# Nanobody substitutions against glutathione transferase

Target, glutathione transferase: MFVLYGSAASPFVRTVRVTLAETGLLQGTELRDVRADALDPDPALTAANPLAKIPALGRQDGPTLYDSRVICRYLDARSDAGLYPESRLWEILTLEATAHGVMEAAVAMVYEARFRPEDKVHEPWIEAQWSKVARALDAVESRWSSHLAGRVTAAQIALACALGYLDLRHDARAWRTGRPTLAGWQAGFAERDSMRDSAPA

Starting nanobody, numbered sequentially: QVQLQESGGGLVQPGGSLRLSCAASGDISRLLRMGWYRQSPGKQRELVATIFGGGSTYHVYSVKGRFTISRENAKNAWYLQMNSLKPEDTGVYYCHAIDEDFRRSWGQGTQVTVSS

The two are predicted to dock like this:
């Protein structure tokens, strides 16, 4: 029995939710909505994760796990689902880290625009974060596209959730333009039950 | 998106007090931020105080100890109690909210003038 602390809109939480579904562990997991706001921390979340960040995975027989990558690695190990195959481990971890960095940059843009006092919003910093996203997606399109073929790994899950978050919060940036291989791959991956069932509404 | 309307502004002597009110068109219990900004003549609008959804508050240094933000969820309203007013507090005061979808809402503003 797990408790997943999260919210529907978080791409990091969605990555764990997709992983739970793909590893067959979702049925044994309670989803618990919490507020992840550094300026207004939810006491239930700070009790589970001292950094007051989501996701956090509560367990009965060990400490609460965080962040999303630690959780996903644990779920794979527990289920033997093969999401981190040894023969390609370092490429998978690098692509997972790339997707994670896209999520971080995209969330940082949102928080700067929406939570920074209006007179303190730093537009050049927002554009710098988007530049990170754009460069990362270009690298995936041009150099990593073959790593998206084949069976599901943690890298594909993280990337699909990152791109879904761009659709949710940054649709006007039109990330698909110039990236037809990535766009085609995401369209197919999004058809998985795990992706449909976790889509932010 | 919540609609906001300020009231309570006016002319007051230095050292005086005013209480601003922000009436919201809907339920404020789910808002992430409820606050006040002010715009002094010739300057950009700047933050004055915020009350967070969890109940904690923040006041900028120039008003700390003189102004107190508060809210009444049952009335869908929040307030700025302004004491020991100074001429530099003169400006247009706007109430402001950020909802759970991160949308910002602004009132139309209410004039506060502190003059001897």

All structures and binding outcomes here were predicted, and none was measured.

## CDR3 and the target backbone

The first variant was R104G, in CDR3, where the binder's arginine hydrogen-bonded to the backbone of target A113, R114 and R116. With this substitution, the binder was predicted to grip far more loosely than the starting design. No reliable pose emerged, plausibly because glycine has no side chain to supply those bonds.

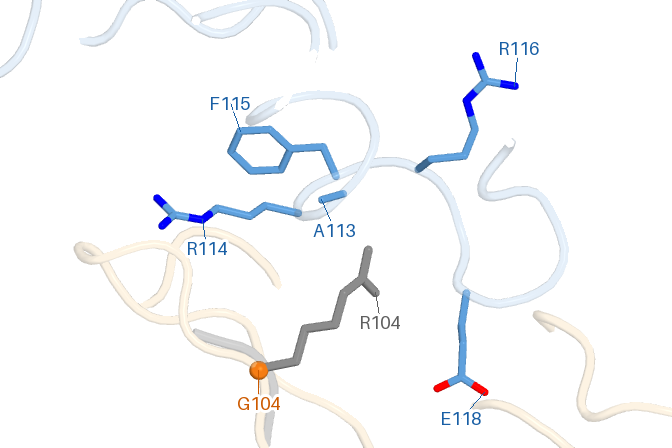
R104G overlaid on the earlier pose, with the old side chain gray, the new residue orange and target residues, including A113, R114 and R116, blue. These views use one predicted model apiece and draw its polar contacts as dashes; the text goes by what most predictions agree on, which may be fewer bonds.

## CDR1 and CDR2 at the acidic loop

R33F/G53F changed CDR1's R33, which formed a salt bridge with target D37 and touched L39 and F115, and CDR2's G53, whose backbone hydrogen-bonded to target D40. Once both were introduced, the modelled interaction weakened sharply. The binder could not be placed with confidence, and either lost charge pairing or added bulk could have been responsible.

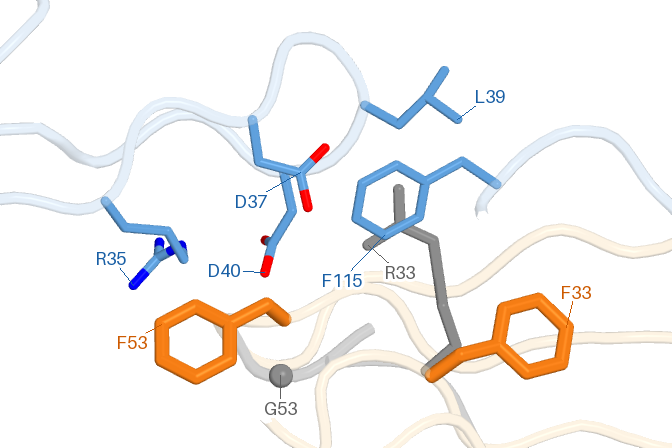
R33F/G53F overlaid on the earlier pose, near target D37, L39 and D40.

G54R replaced another CDR2 glycine whose backbone bonded to target D40. Put simply, it made the binder stick more tightly in the prediction, and this variant became the current lead. R54 kept the bond, lay against target D40, D42 and P43, and formed a salt bridge with D42. Complementing this acidic loop apparently outweighed losses elsewhere: binder L32 and R33 left target F115, and binder R104 lost its bond to target R114.

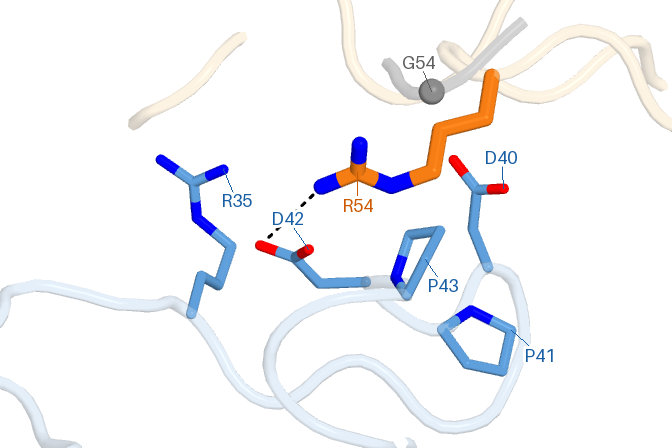
G54R beside target D40, D42 and P43.

F52K replaced a CDR2 ring resting on target L39 and D40. The variant's affinity was estimated to be far lower than the current lead's. Its pose was uncertain, but the result suggests that ring packing mattered more here than another positive charge.

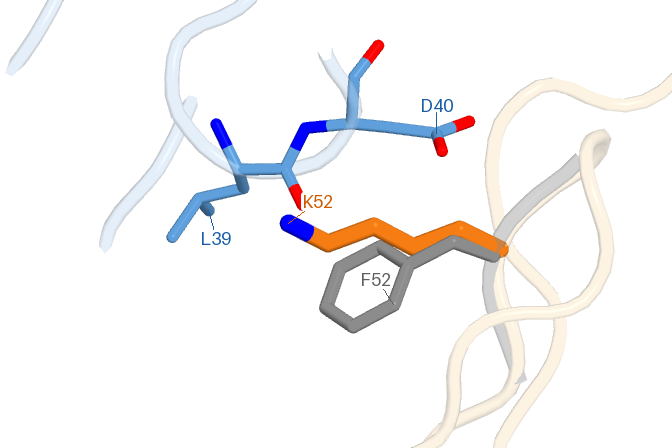
F52K overlaid on the earlier pose, with target L39 and D40.

## The CDRs across both target patches

R104Y exchanged the arginine that now bonded to the backbone of target A113 and R116 and leaned on E118. Predicted binding worsened greatly, leaving no dependable pose. A single hydroxyl probably could not replace a guanidinium group, which can donate hydrogen bonds to several carbonyls at once.

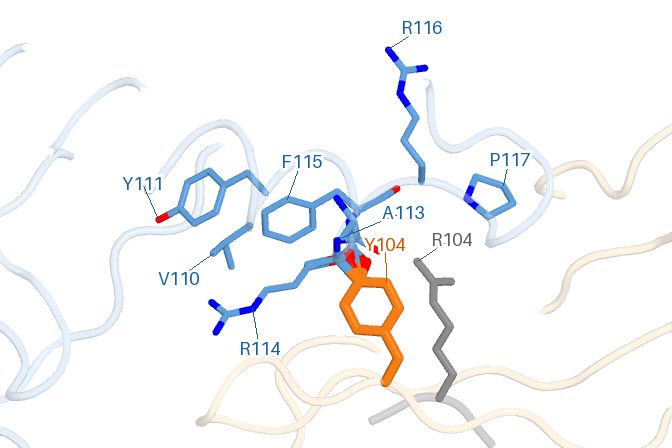
R104Y near target A113, R114, F115 and R116.

E100Q/R104L altered the same arginine along with CDR3's E100, which only grazed target R35. With both changes made, the binder was expected to hold far more loosely than the current lead. No convincing complex was found. Leucine's inability to make side-chain hydrogen bonds is a likely cause, although neither substitution was tested alone.

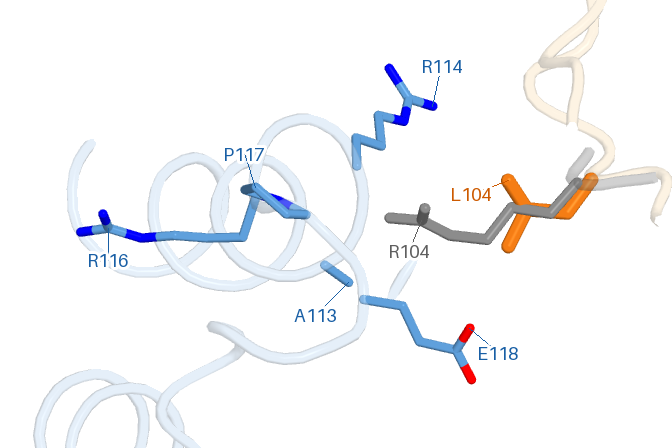
R104L overlaid on the earlier pose, near target A113, R116 and E118.

R33Y/F52I replaced the arginine paired with target D37 and the ring against target D40, both of which also touched L39. The computed interaction became much weaker, and the pose was unresolved. Tyrosine lacks the charge and isoleucine the flat face, so either could have contributed.

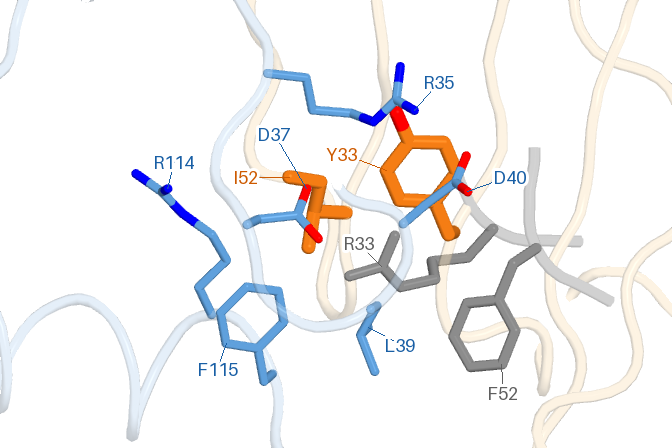
R33Y/F52I near target D37, L39 and D40.

F102D put an acid in CDR3 where phenylalanine had nestled against target R35, R114 and F115. In the model, this made the binder stick less tightly. D102 formed salt bridges with both target arginines and still lay against R114, but contact with F115 vanished, as did binder R104's contact with target E118. Exposed salt bridges apparently could not repay the lost aromatic packing.

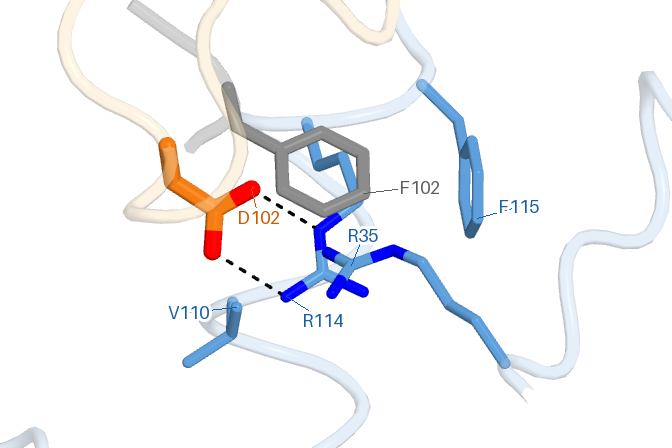
F102D among target R35, R114 and F115.

L32G removed a CDR1 side chain resting against target R35. Estimated affinity fell far below the current lead's, with no trustworthy pose. Glycine may have both sacrificed packing and loosened the loop.

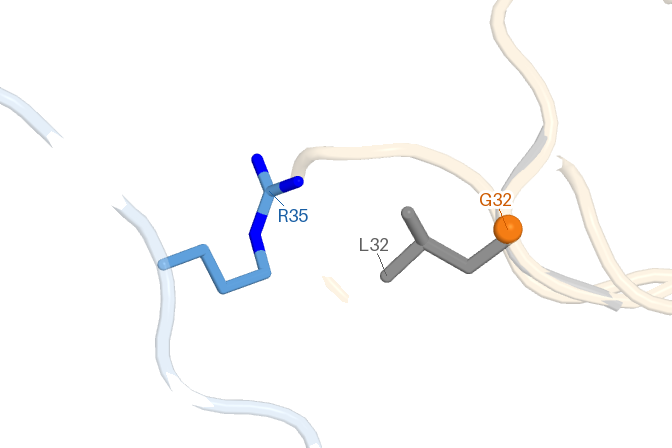
L32G overlaid on the earlier pose, beside target R35.

R104A trimmed away the group that bonded to target A113 and R116. The predicted consequence was much worse binding. The binder again lacked a credible placement, consistent with a need for arginine's reach and hydrogen-bond donors.

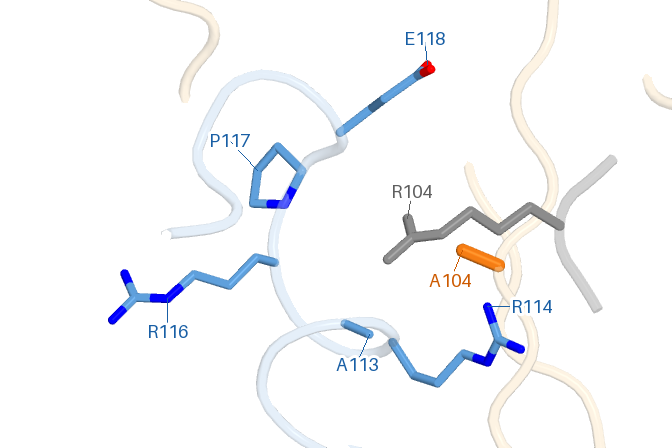
R104A near target A113, R116 and E118.

## Packing around target R35 and L39

L32Y/F52Y placed tyrosines where leucine met target R35 and phenylalanine met target L39 and D40. Once they were in, the modelled grip was far looser than the current lead's. With the pose in doubt, no contacts were available to explain the drop.

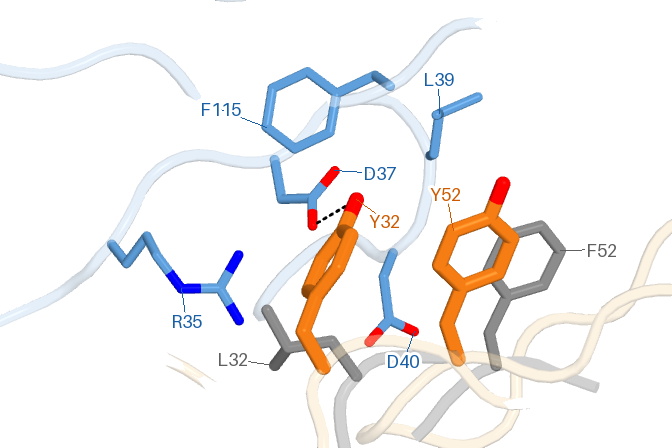
L32Y/F52Y near target R35, L39 and D40.

F52Y/G53A combined the same ring change with a methyl group at the glycine whose backbone bonded to target D40. The predicted interaction strengthened, and both substitutions joined G54R in the current lead. Y52 and A53 made the same contacts as their predecessors, so the contacts do not explain the gain, and neither can take sole credit. Tolerance of Y52 here suggests that L32Y, perhaps too bulky, had hurt the previous variant.

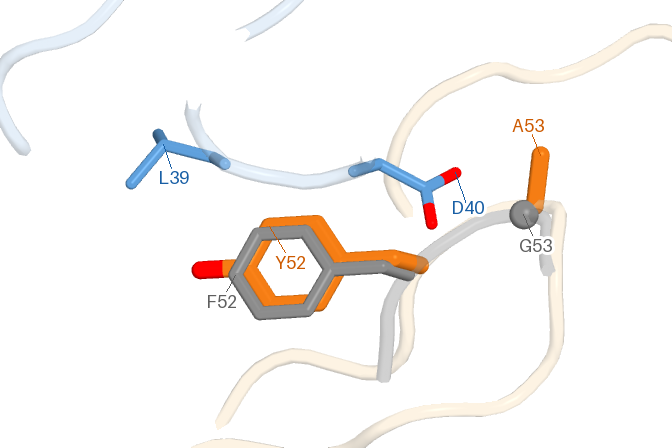
F52Y/G53A beside target L39 and D40.

F102W enlarged the ring lying against target R35, R114 and F115. It made the binder stick more tightly in the prediction and was carried into the current lead. W102 kept the same partners. A broader aromatic face probably covered the arginines and phenylalanine better, which also fits the setback with aspartate.

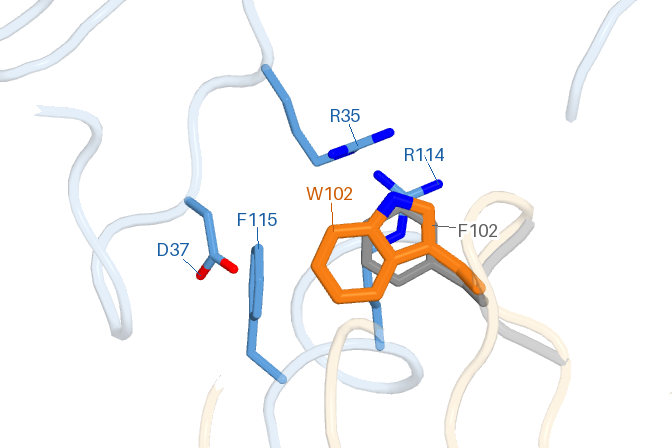
F102W among target R35, R114 and F115.

## Charge pairs along the acidic loop

R33K kept the positive charge at the position that paired with target D37 and touched L39. This variant's affinity was estimated to be far lower than the current lead's. K33 bonded to the backbone of target R114 instead. Binder S56 gained hydrogen bonds to target L39 and D40, but binder R54 approached the like-charged target R35, and binder Q44 left target D119. Arginine's geometry seemingly held an alignment that charge alone could not.

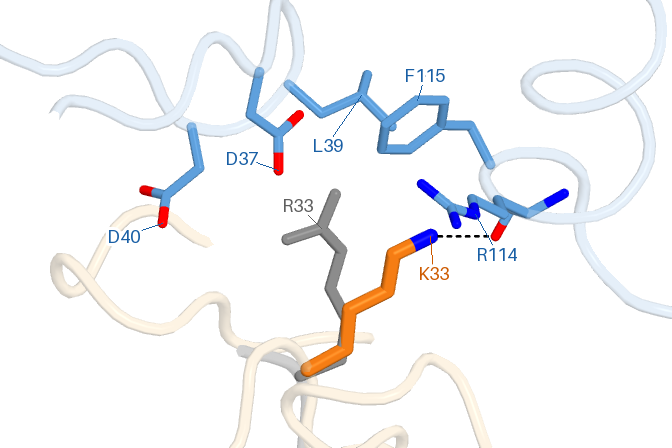
R33K with target D37, L39 and R114.

R54K replaced an arginine that by now lay along target D40 through P43, hydrogen-bonding to D40 and forming salt bridges with D40 and D42. Computed binding worsened severely, and no pose was well supported. Lysine's single amine probably could not reproduce that network.

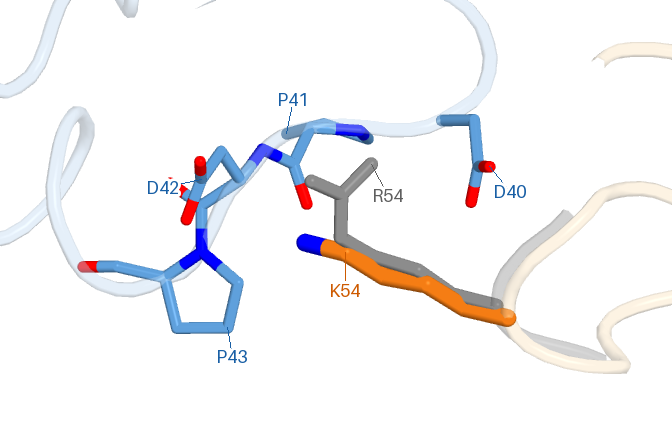
R54K overlaid on the earlier pose, along target D40, P41, D42 and P43.

R33P put proline in place of the arginine contacting target D37 and L39. The binder was then predicted to grip far more loosely than the current lead. Binder P33 and I98 settled against target F115, while binder W102 left target R114 and picked up V110 and Y111. This extra packing apparently did not compensate for losing the D37 salt bridge.

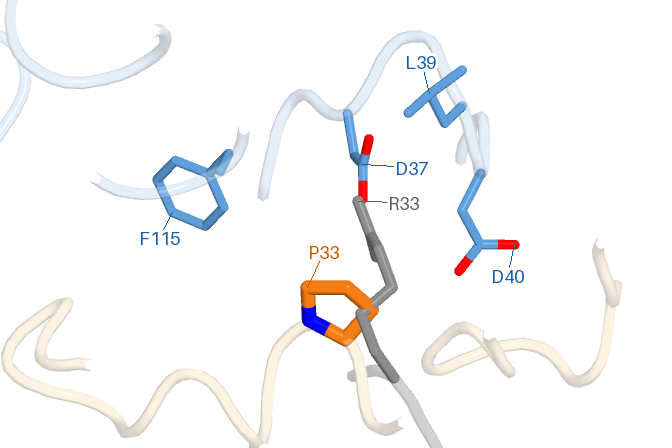
R33P with target D37, L39 and F115.

## The interface as a whole

The best design carried F52Y/G53A/G54R/F102W. It was predicted to bind far better than the start, with a confidently modelled interface.

Its sequence: QVQLQESGGGLVQPGGSLRLSCAASGDISRLLRMGWYRQSPGKQRELVATIYARGSTYHVYSVKGRFTISRENAKNAWYLQMNSLKPEDTGVYYCHAIDEDWRRSWGQGTQVTVSS

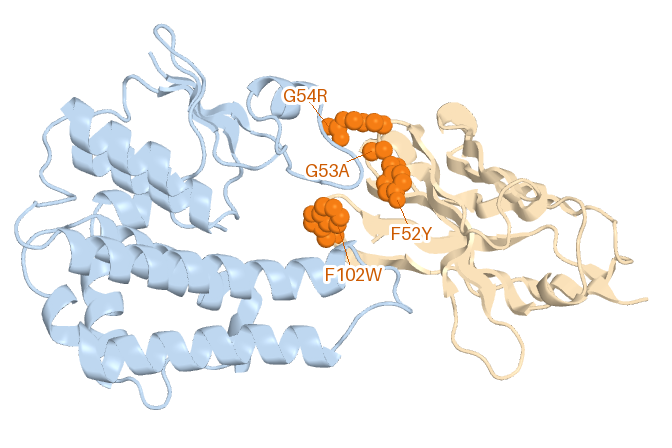
The final complex, with the target pale blue, the binder pale orange and the F52Y/G53A/G54R/F102W side chains as orange spheres.

The predictions favor arginine at three binder positions: R33 against target D37, R54 against target D40 and D42, and R104 against the backbone of target A113 and R116. They also favor a large aromatic at binder 102, facing target R35, R114 and F115, and leucine at binder 32, beside R35. Over target L39 and D40 they favor a ring at binder 52, best as tyrosine paired with A53. Framework residues Y37, Q44, R45, L47 and W106 met target P117 through D119, but were never varied.

The changes to avoid, by these predictions, are replacing those arginines (even with lysine at 33 or 54), stripping the side chain from 32, and trading the rings at 52 or 102 for charges, however complementary the nearby target residues look.